# Swaps in a minibinder against a Bacillales HAD family hydrolase

The site on this HAD family hydrolase from Bacillales poses a mixed chemical problem. Aromatic side chains sit among acids and loops rich in serine and threonine, so a binder has to cover greasy surface while finding partners for the polar groups it buries.

Target sequence: MIKAIVFDFDGLIVDTESIWYDCYRETLSALNLEFPIEVFSRCIGTHDTEMRNYLKEVVGGEAQALQIVEAAARLHDDKILNVQERQGVRDYLEEAKQAGLMIGLASSSSRKWIDRFLDELGLRSYFQTIKTSEDVTNIKPDPELYLRAIESLGVEPSKAVAFEDSVNGAKAAKAAGLRCIIVPNRVTENLLFEAYDLRIRSMGDQPLAELIRQLNEAEGSPAG

Starting binder, 63 residues: EEYIYLRLWGGMDYLAVSEGEYEKLSPELQAKIDRFRELSDDPKSDPKEELALYKQISKELGQ

Every structure and binding call here comes from prediction, and none from measurement.

At the start, the binder's loop from L8 to D13 lies in the middle of the site, with M12 near the target's W20 and D13 against its S109 and S110. The binder's first strand runs past target D48, E70 and A73, and its third helix lies along target S133 to I139. Each candidate carries one or more swaps in the binder and is compared with the parent, the best design so far. Swaps are kept only when a candidate becomes the new parent.

Candidate 1 carries M12Y, D13Q, Y14K and K55F. Of the two, the parent is by far the better predicted binder. In the parent, M12 nestles among target D10, T16, E17, W20 and W113, and D13 hydrogen-bonds to target S109 and S110. Binder Y14 meets target W20 and D77, while binder K55 bonds to the backbone of target S133 and V136. The candidate has no reliable placement on the target, and no single swap can be blamed.

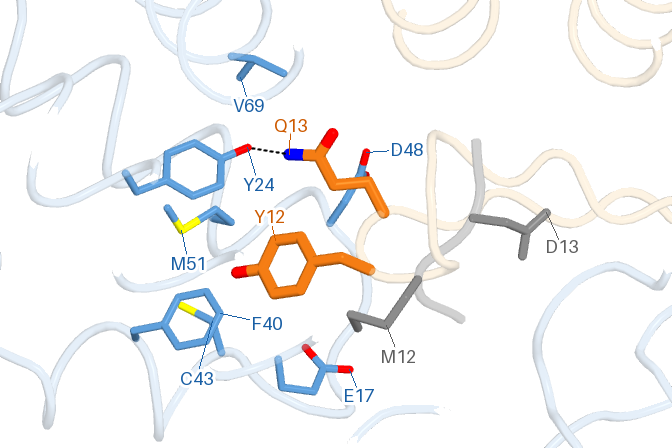
M12Y and D13Q, with old side chains gray, new ones orange and target residues, including E17, F40 and D48, blue. Dashes in these pictures mark polar contacts in a single prediction; a bond that most other predictions lack is treated as absent in the text.

Candidate 2, with R7Y, L8D, M12L and D13K, is likely to bind much less avidly than the parent. Tyrosine cannot reproduce the salt bridge from R7 to target D48, and aspartate puts a charge where L8 touches target I139. The central pair also changes, with a branched side chain at 12 and a reversed charge at 13. Any of these could explain why the model finds no dependable fit.

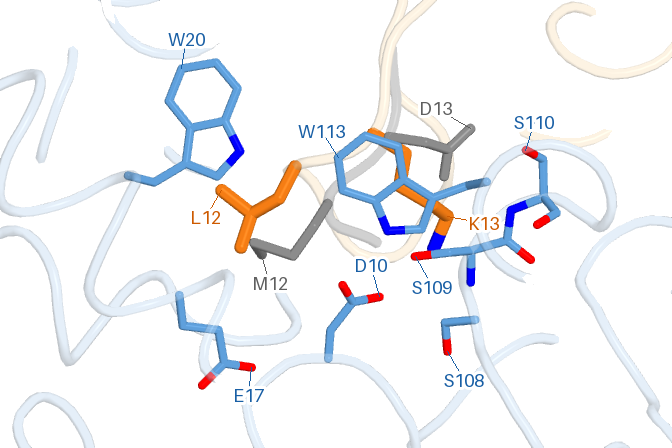
M12L and D13K laid onto the parent's pose, with target D10, E17, W20, S109, S110 and W113.

Candidate 3, with D13N, Q30K, L51N and G62D, is predicted to be far weaker than the parent. Asparagine keeps the shape of D13 without its charge, and at 51 it replaces a leucine resting on target T137 and I139. Binder Q30 has no lasting contact, and G62 only grazes target K112. Positions 13 and 51 are thus the likelier causes, but the predicted complex is too uncertain to tell.

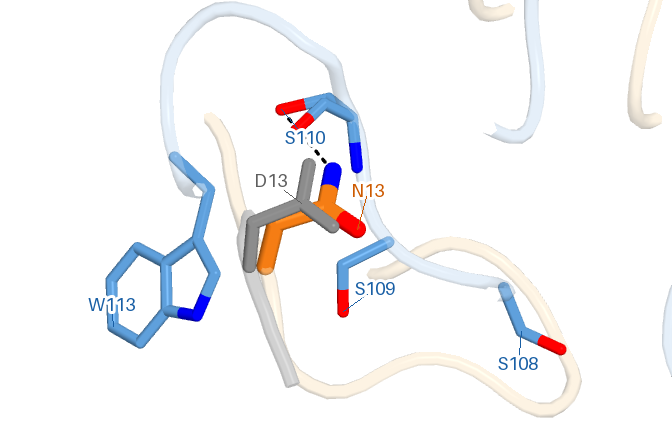
D13N beside target S108, S109, S110 and W113.

Candidate 4 has the single swap E50H and is predicted to bind far better than the parent. E50, in the third helix, hydrogen-bonds to target H47, whereas H50 makes no lasting contact. Elsewhere, binder P43 settles against H47, L8 moves from target I139 to S109, and G10 gains a backbone hydrogen bond with target T46. Binder W9 leaves target G45, and E2 no longer crowds the like charge of target E70. Releasing H47 may let the neighboring loops seat better, though the swapped residue's own contacts do not explain the gain. This candidate becomes the parent.

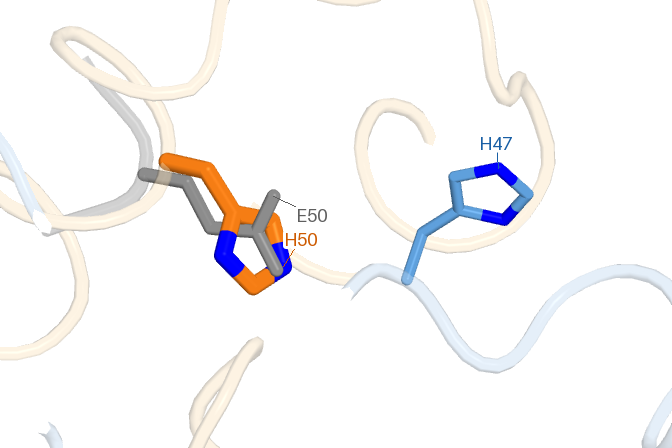
E50H and target H47.

Candidate 5 carries E1Y, Y3F, D13V and K55Y. Between it and the new parent, the prediction strongly favors the parent. Binder E1 and Y3 lie by target E70, the former only just in reach. Valine cannot make D13's hydrogen bond to target S110, and tyrosine lacks the flexible amine that K55 offers to the target backbone. These polar losses are plausible causes, but the model cannot place the candidate with any certainty.

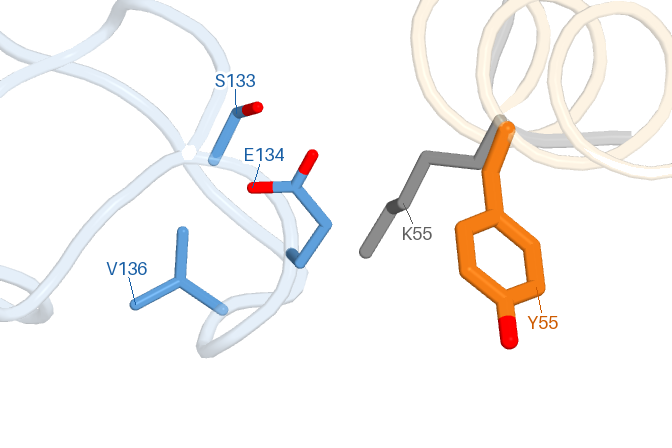
K55Y laid onto the parent's pose, with target S133, E134 and V136.

Candidate 6, with D13I alone, is expected to bind much less avidly than the parent. D13 bonds to target S110 and leans on W113, while I13 only brushes target S108, S110 and S133. The binder shifts, losing the salt bridge from R7 to target D48 and the contacts of Y5 with target E70 and L8 with target S109. New contacts, including backbone bonds to target H47 and R52, do not compensate. A hydrogen-bond acceptor at 13 appears to help hold the whole binder in register.

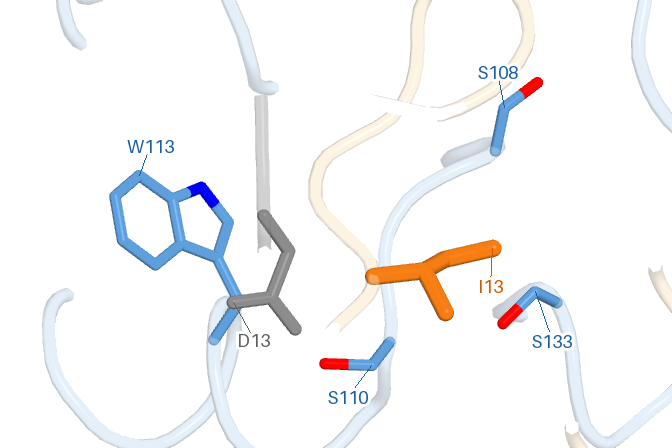
D13I with target S108, S110, W113 and S133.

Candidate 7, with L8K, D13T, D42E and K55I, comes out far weaker than the parent in prediction. Lysine brings a charge to where L8 meets target S109, and binder D42 hardly reaches target T49 to begin with. Threonine at 13 can hydrogen-bond but is branched and neutral, and isoleucine at 55 has no side-chain donor. No trustworthy complex emerges to separate these effects.

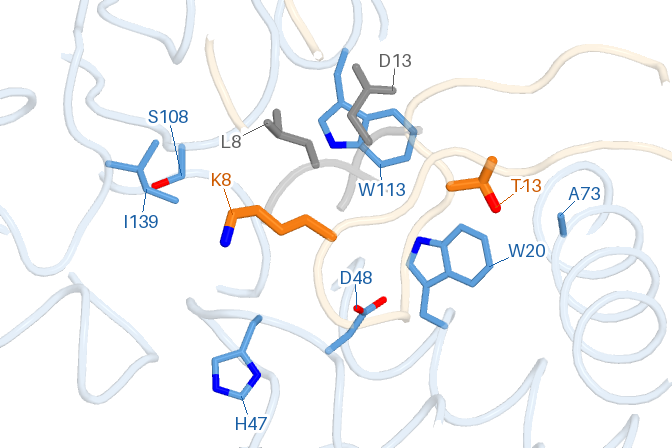
D13T and L8K laid onto the parent's pose, with target residues including W20, H47, S108 and W113.

Candidate 8 carries E1Q, Y3L, D13E and L51V, and is predicted to bind much worse than the parent. E13 keeps the bond to target S110 and adds one to its backbone. However, V51 only skims target I139, where leucine covers V136, T137 and I139, and binder K55 loses its bond to V136. Binder M12 lets go of target S109 and W113. Near target E70, binder Q1 and L3 make little or no contact and E2 comes close again. A loosened third helix is one possible cause among several.

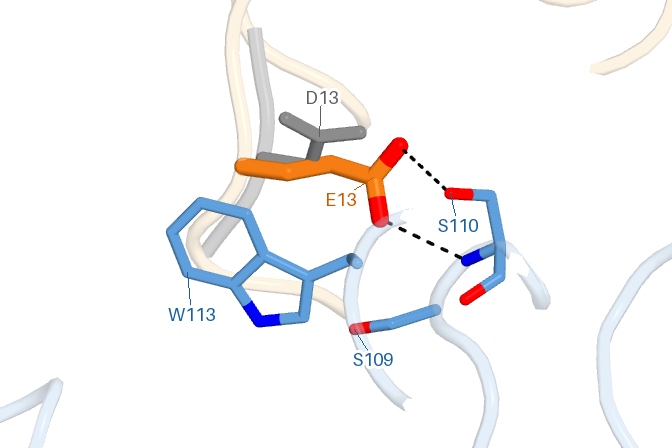
D13E with target S109, S110 and W113.

Candidate 9 has M12R alone. The parent is the better predicted binder of the two, by a wide margin. R12 keeps most of methionine's neighbors and forms a salt bridge with target E17. It gives up target T16 and the backbone bond to W20, and binder G10 loses its bond with target T46. Although the pocket is partly acidic, the cost of burying a large charged group may outweigh the new ion pair.

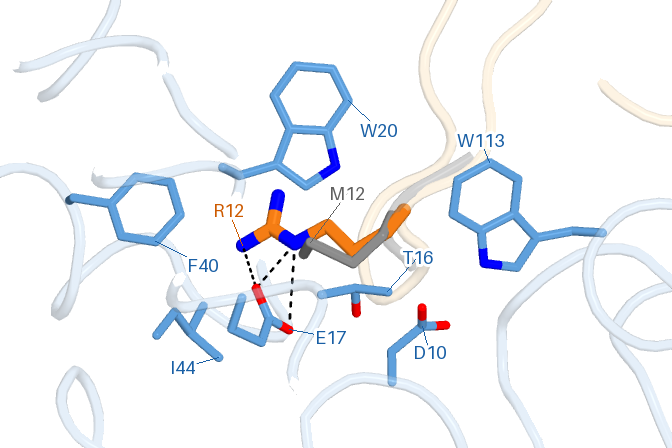
M12R among target D10, T16, E17, W20, F40, I44 and W113.

Candidate 10, with R7M, L8V, K48Q and L51A, is likely to bind far less avidly than the parent. Methionine at 7 cannot pair with target D48, and valine shortens the side chain that meets target S109. In the third helix, K48 and L51 both rest on target T137, and alanine removes most of the leucine's surface. Both flanks of the interface change together, and the model settles on no credible arrangement.

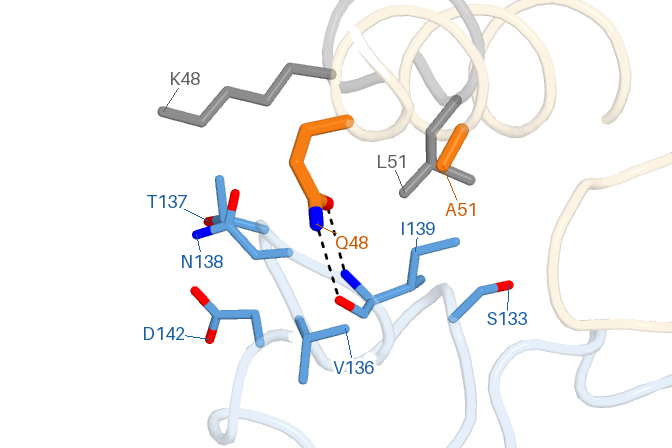
L51A and K48Q with target residues including V136, T137, N138 and I139.

Candidate 11, with D13K alone, is computed to be far weaker than the parent. The carboxylate that accepts a hydrogen bond from target S110, beside W113, becomes a long, positively charged donor. This swap is enough to leave the binder without a reliable position. Together with D13I, it suggests that the serine loop prefers an acceptor here.

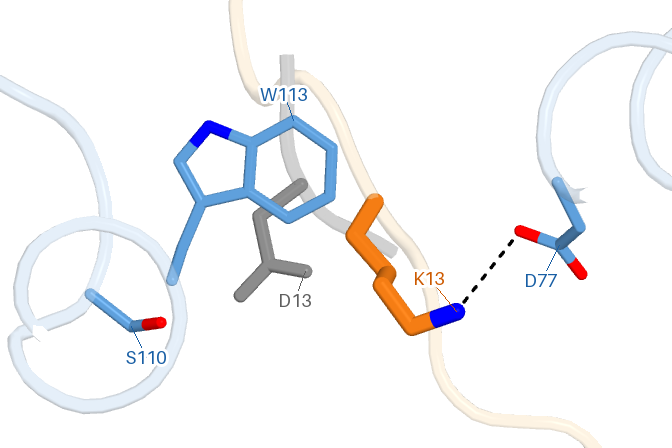
D13K with target D77, S110 and W113.

Candidate 12 carries E1N, G11D, M12S and Y14V, and by prediction binds much worse than the parent. Binder D11 bonds to target S109 but brings a negative charge close to target D10. S12 hydrogen-bonds to target T16 and E17 while filling less of the pocket. V14 still touches target W20 but cannot bond to D77, and N1 has no lasting partner. The loop contacts of binder L8 and G10 also go. Repulsion and poorer packing may together outweigh the added hydrogen bonds.

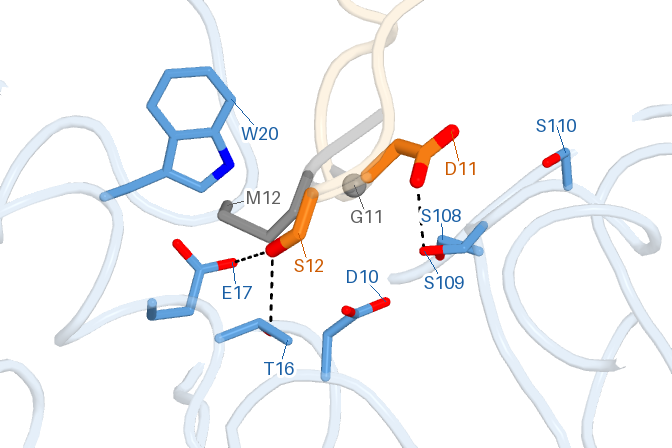
M12S and G11D with target D10, T16, E17, W20 and S108 to S110.

Candidate 13 has only K55R. Of the two designs, the parent is modelled as much the better binder. K55 donates hydrogen bonds to the backbone of target S133 and V136. Arginine keeps the charge, yet the candidate cannot be placed dependably. Its broad, flat guanidinium may not fit where lysine's compact amine does, though there are no reliable new contacts to confirm this.

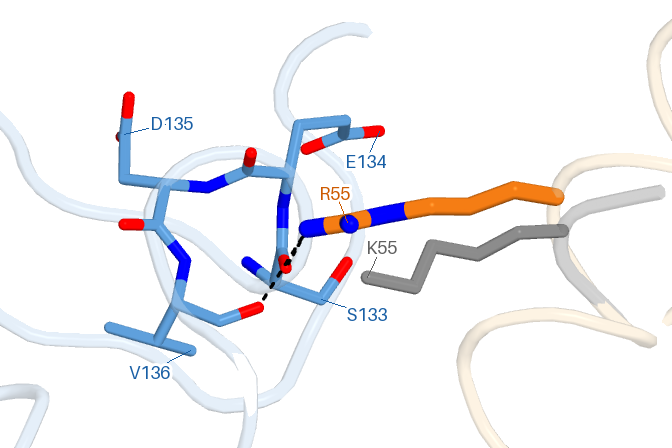
K55R with target S133, E134, D135 and V136.

Candidate 14, with M12F alone, is expected to bind far less avidly than the parent. The ring keeps target D10, E17 and W20 and reaches F40 and I44. It loses target T16 and W113, along with the backbone bonds to W20 and S109. Hydrophobicity is apparently not enough, and methionine's slim, flexible shape may be what lets the loop's backbone sit properly.

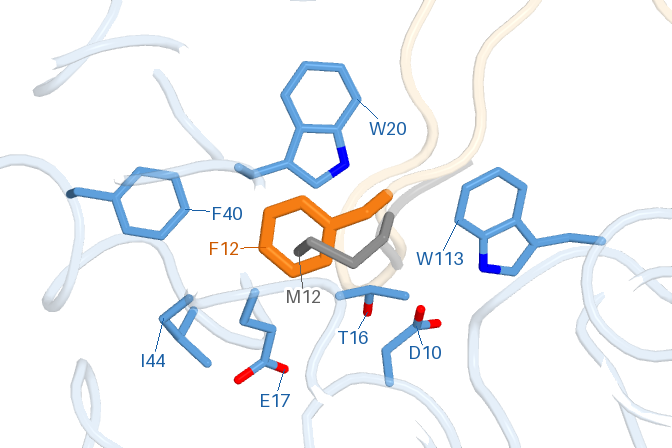
M12F among target D10, T16, E17, W20, F40, I44 and W113.

Candidate 15, with E2M, Y3F, D13E and Y14M, is predicted to be stronger than the parent. M2 removes an acid near target E70, which both M2 and F3 touch only lightly. E13 bonds to the side chain and backbone of target S110, and M14 stays on target W20 without tyrosine's bond to D77. Binder R7 and S40 gain hydrogen bonds to target T46 and R52, while G10 loses T46 and M12 loses S109 and W113. D13E also appears in candidate 8, which fares poorly, so the credit belongs to the set. All four swaps pass into the new parent.

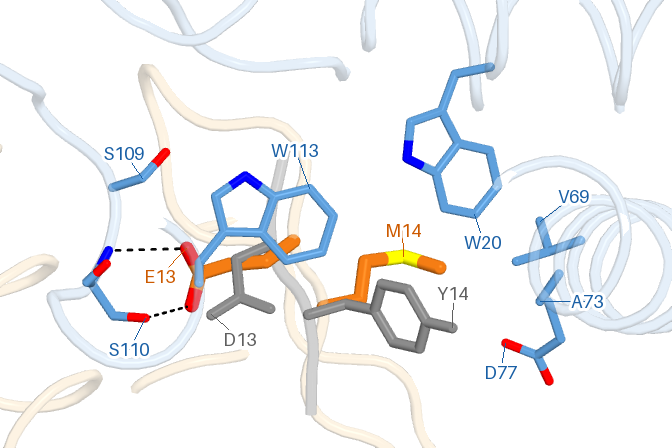
D13E and Y14M with target residues including W20, D77, S110 and W113.

Candidate 16 carries F3H, Y5F, L8V and D41S, and is predicted to bind much worse than this parent. Binder F3 is at the fringe, but Y5 lies across target V69, E70 and A73 and here loses its hydroxyl. Valine shortens the reach of position 8 toward target S109, and serine removes the salt bridge from binder D41 to target R52. With no convincing complex, the cause remains open.

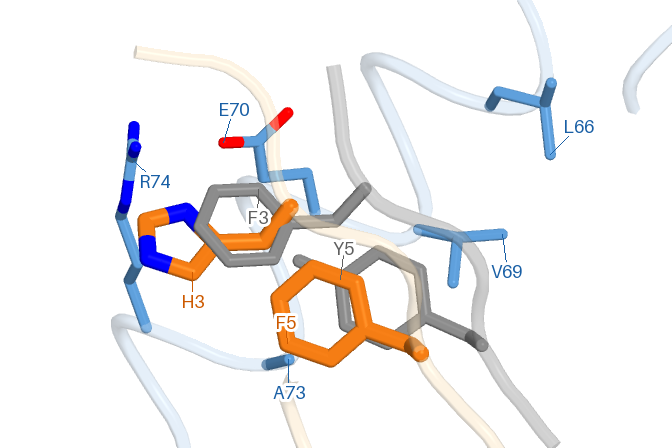
Y5F and F3H with target L66, V69, E70, A73 and R74.

The best design overall is candidate 15, which carries E2M, Y3F, D13E, Y14M and E50H. It has a confidently modelled interface and is predicted to bind far better than the start.

Final binder: EMFIYLRLWGGMEMLAVSEGEYEKLSPELQAKIDRFRELSDDPKSDPKEHLALYKQISKELGQ

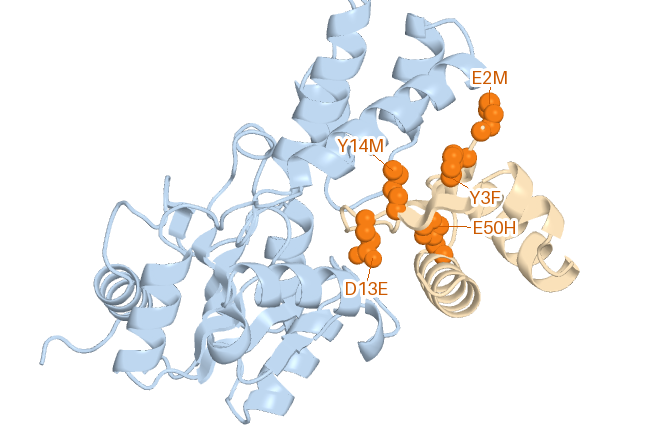
The final complex, with the target pale blue, the binder pale orange and side chains that differ from the start as orange spheres.

The predictions favor three anchors on the binder. Position 12 suits a slim, neutral methionine beside target T16, E17 and W20, rather than arginine or phenylalanine. Position 13 suits aspartate or glutamate facing target S110, rather than isoleucine or lysine. Position 55 suits lysine against the backbone of target S133 and V136, where even arginine fares badly. Away from these anchors, histidine at 50 is favored over a glutamate that bonds to target H47.

Support for the remaining positions is less direct, since they change only in groups or not at all. The favored design pairs R7 with target D48 and D41 with target R52. It sets Y5 on target V69, E70 and A73, L8 on target S109, W9 on target T46 and H47, M14 on target W20, and L51 on target T137 and I139. The predictions tentatively argue against shrinking those leucines or placing acids near target D10 and E70, and they show that an added hydrogen bond or salt bridge need not improve a design.